Fitting a minibinder to a bacterial oxidoreductase subunit

How does a helical protein grip a surface that is part grease and part hydrogen-bonding groups? Our target, the gamma subunit of a bacterial 2-oxoacid:ferredoxin oxidoreductase, poses just that problem. The site runs from a helix across a strand and into loops, mixing methionines, prolines and aromatic rings with polar groups that are costly to strip of water.

Here is the target: MLQEIMFSGFGGQGVLTIAKNLAYTAMLEGKQTCWMPTYGPEMRGGTCGCTVSVSDQPVSSPILERYSTVVALNQPSLDKYEPKVNPGGLLIWESTNIHHGPKRTDIKCVAIPAYDEANKLGNPLMMGMILLGAFIQKTDAISIEGVINGLKKTLPARRHDLIPLNEQALRRGFELAEQIK

And here is the starting minibinder, 65 residues long: SKEKIKKDMKIFLKYMEYFKRLIKKYEYKVYKDPDNDAYKTLLQGAKWNYDQKKKSYNKAKKMLQ

Backbone model:
């Protein structure tokens, strides 16, 4: 298994947190992984990005220019990274606030209204976990149980009361993706 | 196989060399601009990636012995 993922959106949308949770969980599940945040001129237009690689085998380079999966949280990210999805790859996009969907027909496009779903859960900060749940459903790169175990290890004890909501968000995103063929 | 383990170790060393350079780069940038959270995040990432490849390298080295 090899996943080379770009997460991209605006700063403050939790892009780095989603990517870090994925990489940390992959490490706990014994996978080879890299976590590479991106800032600076190549992210012009106010976008923030992070790449994650997850593999059963060592990957020859940490630097990625094309992706097996893109998760786009805003319109500029979708426009920039749709062309960079490998043929037959996966594009997950946040459909509440993105008004012009992807145009490619050679990849799997998965529209997840993650912002609206997070608001229904009572916490818009859950958007990232919903998108991660959808990613897990489509790729099986890591497990939901692995993410929950990772949160128990990374969150301070006083914040462990947030874990049930994070699990609910992950499972909701998984469910939404499952409905899309 | 011993040949695959040796190939993997070379890959891990290349990663470690790359991230070691990034650590030095971002340590300098954090030193010059200590309130810049972006440089702190980049440094954290480089350190984490270096540590993971070092662990993988050491595991592979033990498998050859």
């Amino acid at each position: 298994m090899l996943q080379e993922i770009m997460f991209s959106g605006f700063g403050g949308q939790g892009v780095l947190t989603i990517a870090k949770n994925l990489a940390y969980t992959a490490m706990l599940e014994g996978k080879q992984t890299c976590w590479m945040p991106t800032y600076g001129p190549e992210m012009r237009g106010g976008t923030c990005g992070c790449t994650v690689s997850v593999s059963d085998q060592p990957v020859s380079s940490p630097i990625l220019e094309r992706y097996s999966t893109v998760v786009a949280l805003n319109q500029p990210s979708l426009d920039k990274y749709e062309p960079k999805v490998n043929p037959g790859g996966l594009l997950i996009w946040e459909s509440t606030n993105i008004h012009h969907g992807p145009k490619r027909t050679d990849i799997k496009c998965v529209a997840i209204p993650a912002y609206d779903e997070a608001n229904k859960l009572g916490n818009p900060l859950m958007m990232g976990m919903i998108l991660l749940g959808a990613f897990i459903q489509k790729t099986d790169a890591i497990s939901i149980e692995g993410v929950i175990n990772g949160l128990k290890k990374t969150l301070p004890a006083r914040r462990h009361d947030l874990i049930p909501l994070n699990e609910q968000a992950l499972r909701r995103g998984f469910e939404l993706a499952e409905q899309i063929k | 196989s011993k040949e695959k383990i040796k190939k993997d170790m070379k890959i891990f060393l290349k990663y470690m060399e790359y991230f070691k350079r990034l650590i030095k780069k971002y340590e300098y940038k954090v030193y010059k601009d200590p309130d810049n959270d972006a440089y702190k995040t980049l440094l954290q990432g480089a350190k984490w990636n270096y540590d993971q490849k070092k662990k993988s390298y050491n595991k592979a080295k033990k498998m050859l012995q």

The structures, and which way binding moves at each step, are computed predictions that no measurement has confirmed. Every substitution is in the binder, and each mutant is built on and compared with the current lead, our best design so far.

1. We begin with p.Leu22Ala in helix 1 and p.Ser56Gly in helix 2. The leucine only grazes target Met36, while the serine hydrogen-bonds to target Gln32. Against the starting design, the pair is predicted to leave a far poorer binder. No reliable bound arrangement emerges. Glycine may weaken the helix as well as remove a hydrogen bond, but we cannot separate the two substitutions.

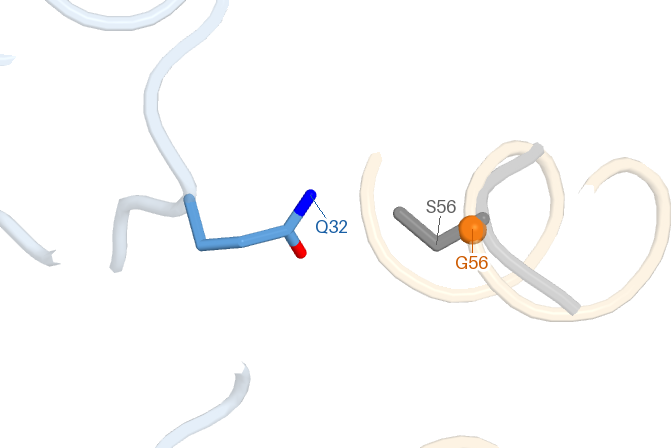
Binder p.Ser56Gly beside target Gln32, with the old side chain in gray, the new in orange and the target in blue. Throughout, dashed lines are the polar contacts of just the one model drawn; the discussion ignores those that don't recur across predictions.

2. Next comes p.Leu42Asp in helix 2, where the leucine rests against target Pro37. If this is engineered in, the target is expected to find the binder a much looser partner. The mutant cannot be placed with confidence. A likely reason is that a carboxylate gives up water and gets little back from a proline ring.

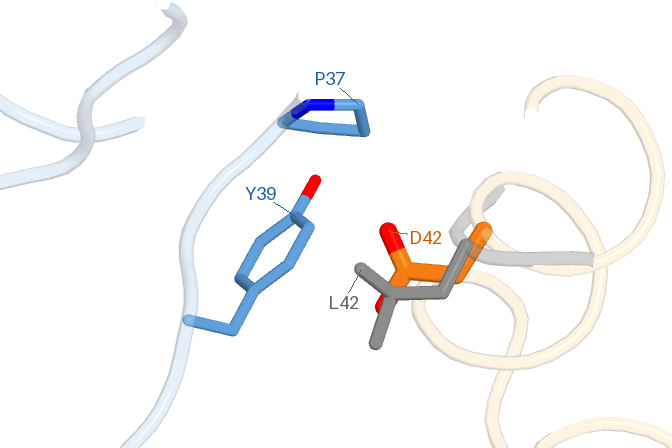
Binder p.Leu42Asp, overlaid on the earlier design's pose, with target Pro37 and Tyr39.

3. Now take p.Tyr15Leu in helix 1. The tyrosine lies against target Cys34, Val59, Ser61 and Pro62, and hydrogen-bonds to the backbone of that valine and serine. When the substitution is modeled, the complex is essentially unaffected, so we keep the starting design. Leucine touches only target Pro62, and binder Lys53 trades its bond to target Gln32 for one to the backbone of target Thr33. Apparently the tyrosine's many contacts bring little net benefit.

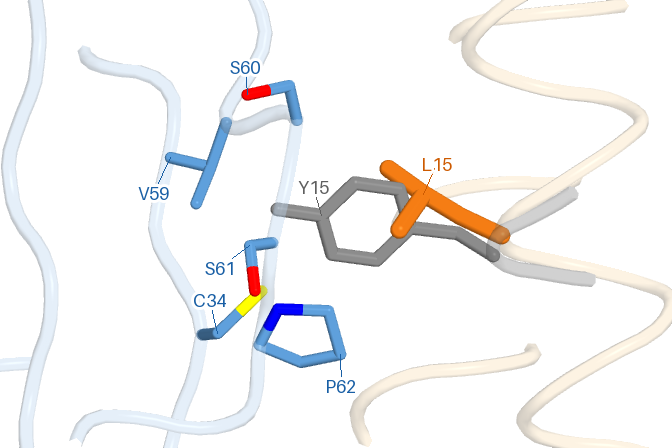
Binder p.Tyr15Leu among target Cys34, Val59, Ser60, Ser61 and Pro62.

4. The substitution p.Tyr15Asn replaces that same tyrosine, with its ring packing and backbone hydrogen bonds. Carrying it, the binder is predicted to bind far better, and this becomes the current lead. Asparagine retains just the bond to the backbone of target Val59. Binder Lys53 switches partners as it does with leucine, so that alone cannot explain the gain. More plausibly, a compact amide satisfies the target's backbone without having to fit a bulky ring.

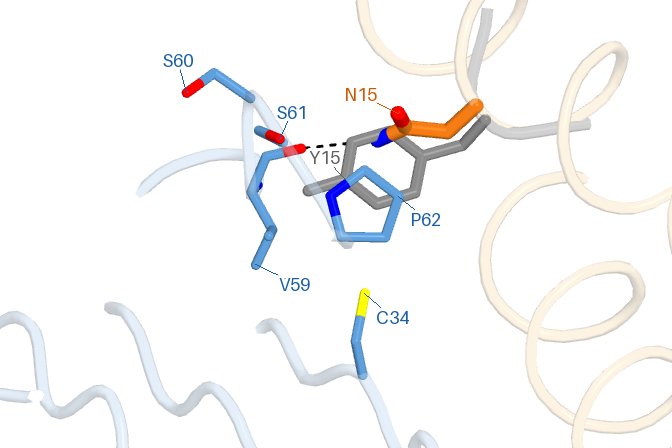
Binder p.Tyr15Asn with target Cys34 and the loop from Val59 to Pro62.

5. One turn along, p.Phe19Tyr adds a hydroxyl to a ring that contacts target Cys34, Met36 and Pro62. Against the current lead, it is predicted to leave a much poorer binder. The ring now reaches only target Pro62, and binder Ser56 loses its bond to target Gln32. Perhaps the hydroxyl finds no room and nudges the helices out of place.

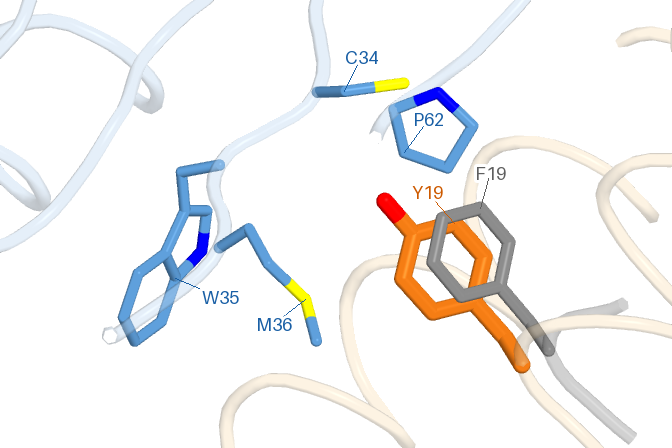
Binder p.Phe19Tyr near target Cys34, Trp35, Met36 and Pro62.

6. In helix 2, p.Gly45Ala replaces a glycine that scarcely reaches target Trp35. With this engineered in, the target is expected to find a tighter partner, and we carry the alanine forward. Its methyl group nestles against target Trp35 and Pro37, and binder Asn49 regains a contact with target Cys34. Alanine probably fills a small gap while also steadying the helix.

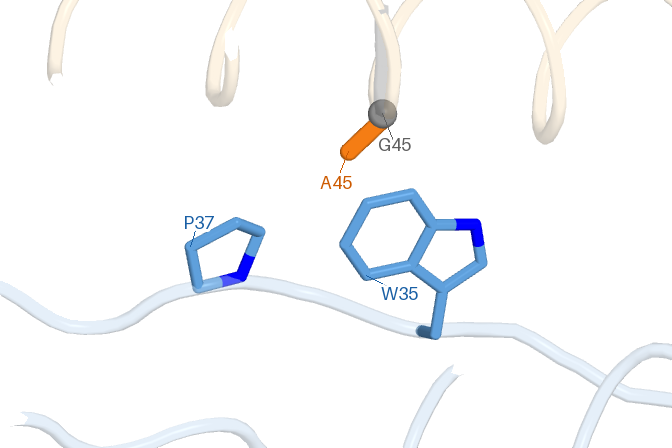
Binder p.Gly45Ala beside target Trp35 and Pro37.

7. Consider p.Ala38Pro with p.Leu42Tyr, both in helix 2. The alanine touches target Tyr39, and the leucine touches target Pro37 and Tyr39. When the pair is modeled, the complex is destabilized. Proline makes no lasting contact, while the new tyrosine keeps the leucine's partners, hydrogen-bonds to the backbone of target Thr38 and uses its own backbone to bond to target Tyr39. Binder Asn49 slips off target Cys34, so gains at the loop may come at the expense of fit along the strand.

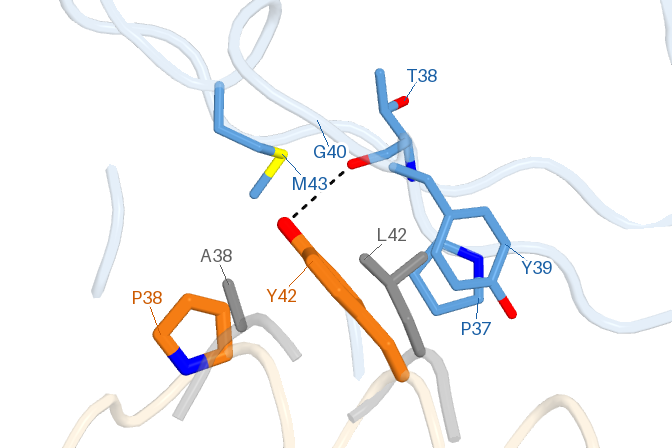
Binder p.Ala38Pro and p.Leu42Tyr with target Pro37, Thr38, Tyr39, Gly40 and Met43.

8. With p.Gln44Asp, we change a helix 2 glutamine that hydrogen-bonds to target Lys20. Carrying it, the binder is predicted to bind much like the current lead, which we retain. Aspartate finds no steady partner. It may be too short to reach the lysine, and the original bond seems to be worth little.

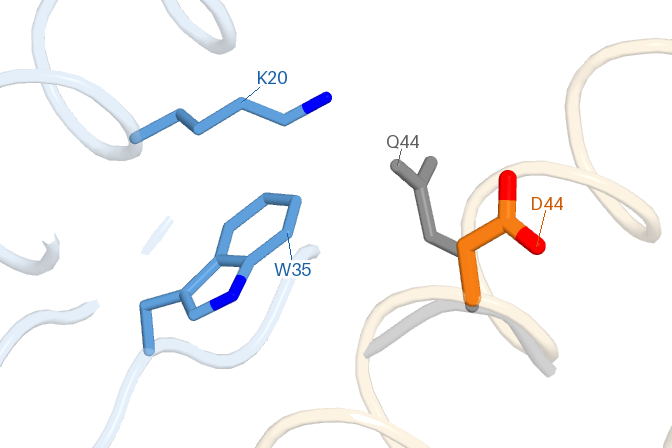
Binder p.Gln44Asp near target Lys20 and Trp35.

9. Back in helix 1, p.Phe19Asp removes the ring that meets target Cys34, Met36 and Pro62. Against the current lead, this is predicted to leave binding about unchanged, and phenylalanine stays. Aspartate makes no persistent contact with the target. The ring's packing therefore looks dispensable, which suggests that tyrosine's trouble here comes from its extra size.

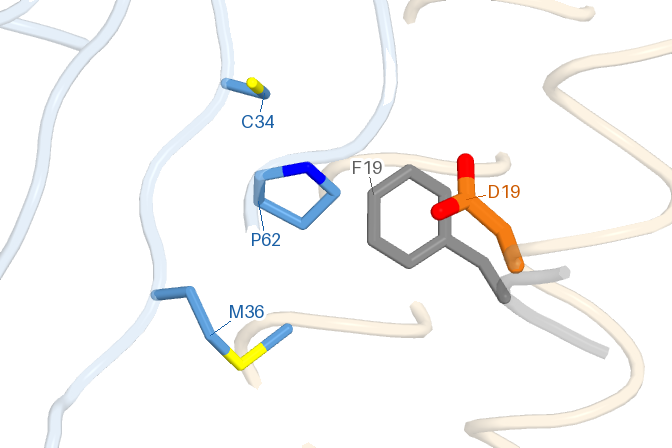
Binder p.Phe19Asp with target Cys34, Met36 and Pro62.

10. The mutant p.Ala45Pro alters the alanine lying against target Trp35 and Pro37. If we build it in, the target is expected to find much the same partner, so alanine remains. Proline touches both of those residues too. It often strains a helix, but its compact ring seems to be accommodated here.

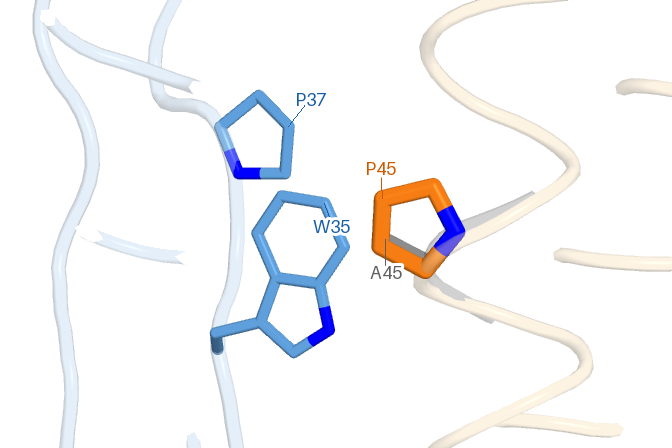
Binder p.Ala45Pro beside target Trp35 and Pro37.

11. Now we have p.Ile11Val in helix 1 and p.Asn49Tyr in helix 2. The isoleucine leans on target Pro58; the asparagine touches target Cys34 and hydrogen-bonds to the backbone of target Trp35. When both are modeled, the complex is strongly destabilized. There is no dependable structure to inspect. I suspect the large ring replacing a backbone-binding amide, though the shorter valine may contribute.

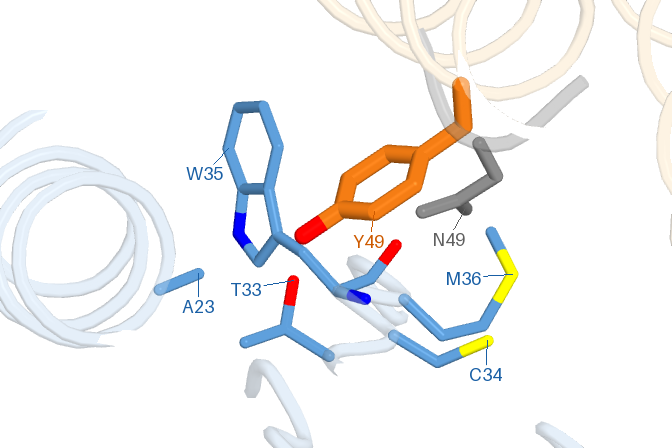
Binder p.Asn49Tyr with target Ala23 and the strand from Thr33 to Met36.

12. This mutant combines p.Asn15Phe and p.Ser56Leu. The asparagine bonds to the backbone of target Val59, and the serine to target Gln32. Carrying both, the binder is predicted to bind far worse than the current lead. Phenylalanine spreads across target Cys34 and Val59 through Pro62, and leucine touches target Gln32. Neither side chain can hydrogen-bond, so either may be covering polar groups without satisfying them.

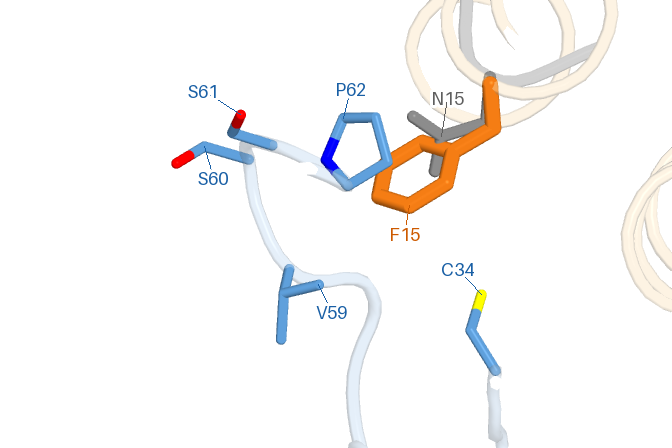
Binder p.Asn15Phe among target Cys34, Val59, Ser60, Ser61 and Pro62.

13. On its own, p.Asn49Leu replaces the amide that contacts target Cys34 and the backbone of target Trp35. Against the current lead, it is predicted to leave a far poorer binder. The binder shifts, with leucine settling on target Met27, Thr33 and Trp35, and helix 1 rearranging its contacts. Since the two side chains are similar in size, the backbone hydrogen bond is probably what holds the helix in register.

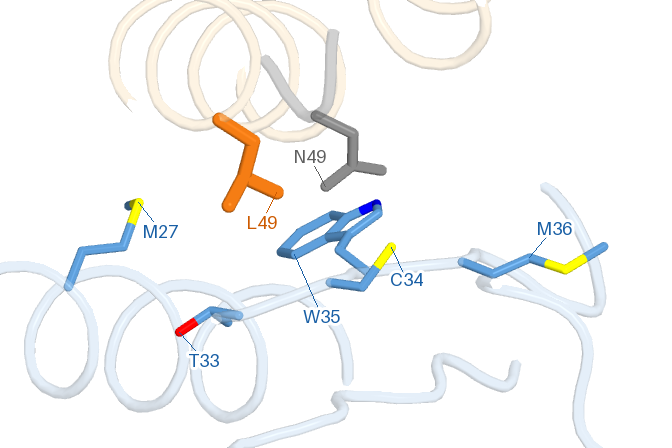
Binder p.Asn49Leu with target Met27 and the strand from Thr33 to Met36.

14. With p.Asn15His, we again replace the asparagine bonded to the backbone of target Val59. If this is engineered in, the target is expected to find an essentially unchanged partner, and we stay with asparagine. Histidine preserves the bond and adds packing against target Val59 and Pro62. That fits a preference for a hydrogen-bonding side chain smaller than tyrosine.

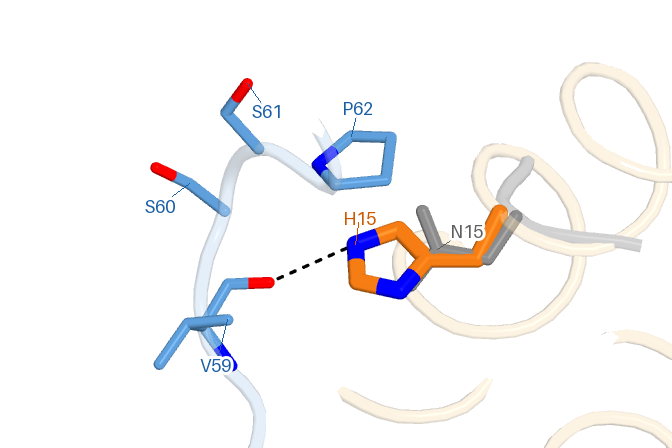
Binder p.Asn15His beside the target loop from Val59 to Pro62.

15. Next, p.Ala45Leu enlarges the side chain that meets target Trp35 and Pro37. When it is modeled, the complex is severely destabilized. No trustworthy bound position is found. Given that alanine and proline both fit, leucine probably overfills the space and holds the helix away from the strand.

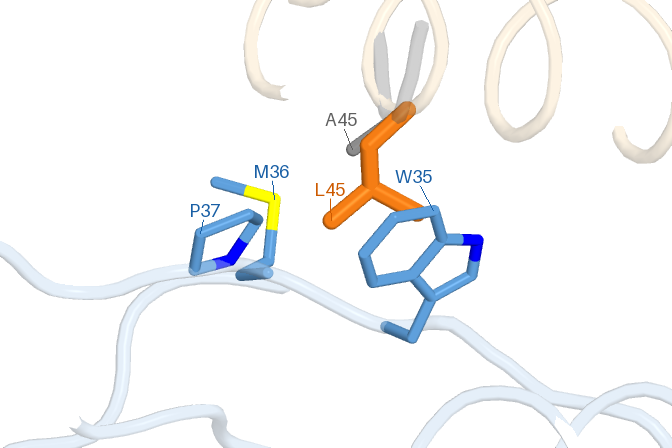
Binder p.Ala45Leu, overlaid on the earlier design's pose, with target Trp35, Met36 and Pro37.

16. The substitutions p.Thr41Asn and p.Gln44Glu sit a turn apart in helix 2. The threonine touches target Pro37, and the glutamine hydrogen-bonds to target Lys20. Carrying both, the binder is predicted to bind better, and it becomes the current lead. Asparagine contacts target Leu16 and hydrogen-bonds to target Tyr39. Glutamate forms a salt bridge with target Lys20 and lies against target Trp35, apparently having the reach that aspartate lacks. Either substitution, or both, could supply the gain.

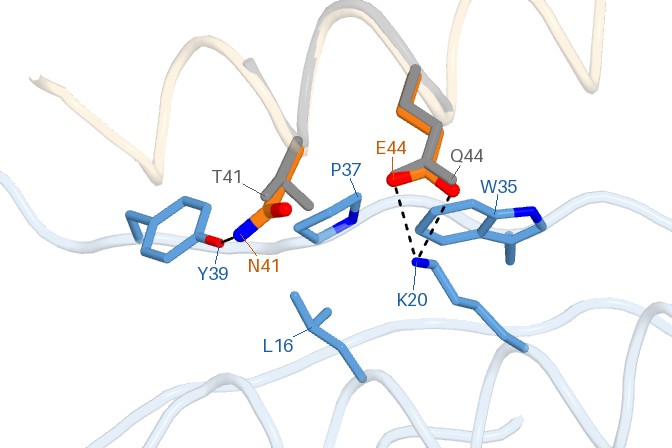
Binder p.Thr41Asn and p.Gln44Glu with target Leu16, Lys20, Trp35, Pro37 and Tyr39.

17. Here p.Ala38Pro appears alone, replacing an alanine that now touches target Tyr39 and Met43. Against the current lead, it is predicted to leave binding about the same, and it is not adopted. Proline keeps only the contact with target Tyr39. This tolerance points to p.Leu42Tyr as the likelier burden in mutant 7, although the surrounding sequence differs.

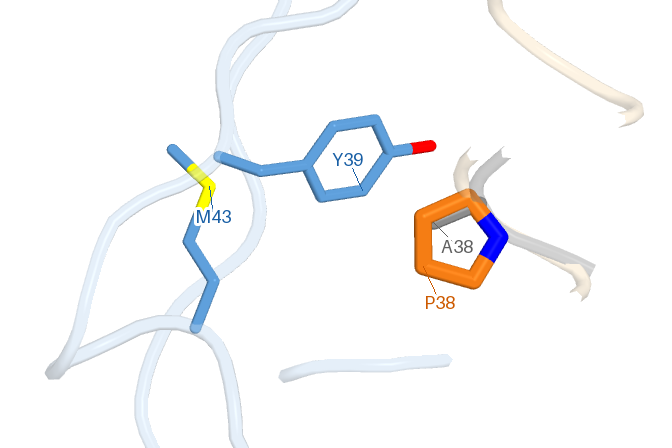
Binder p.Ala38Pro beside target Tyr39 and Met43.

The best design overall is mutant 16, which carries p.Tyr15Asn, p.Thr41Asn, p.Gln44Glu and p.Gly45Ala. It is predicted to bind far better than the starting design, and its interface is modeled with confidence.

Here is its sequence: SKEKIKKDMKIFLKNMEYFKRLIKKYEYKVYKDPDNDAYKNLLEAAKWNYDQKKKSYNKAKKMLQ

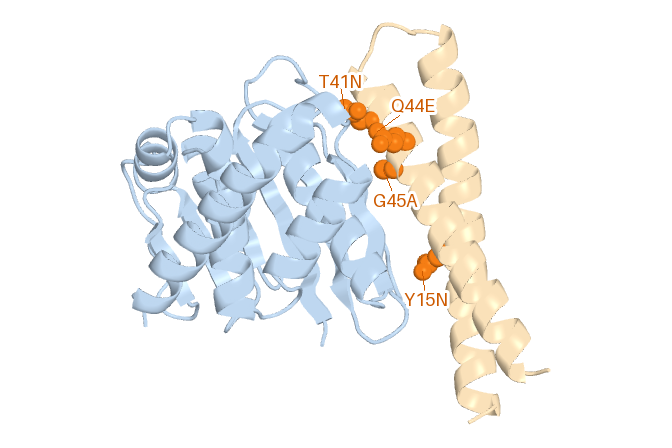
The whole final complex, with the target in pale blue, the binder in pale orange and the side chains changed from the start as orange spheres.

So what does this target want? The predictions favor compact polar side chains that bond to its backbone: asparagine or histidine at binder position 15 for target Val59, and asparagine at binder position 49 for target Trp35. They favor a small nonpolar residue at binder position 45, with leucine kept at 42, over the target's stretch from Trp35 to Tyr39. As a pair, binder Asn41 and Glu44 are favored for reaching target Tyr39 and Lys20.

Around these, the model places binder Trp48 against target Ala23, Met27, Thr33 and Trp35, binder Ile11 and Phe12 against target Pro58, and binder Ser56 at target Gln32, though no mutant tests any of them alone.

The predictions argue against leucine at binder positions 45 and 49, aspartate and probably tyrosine at 42, and tyrosine at 15 or 19. They also warn against trading hydrogen bonds for hydrophobic bulk: on this surface, a side chain that touches more of the target need not give tighter predicted binding.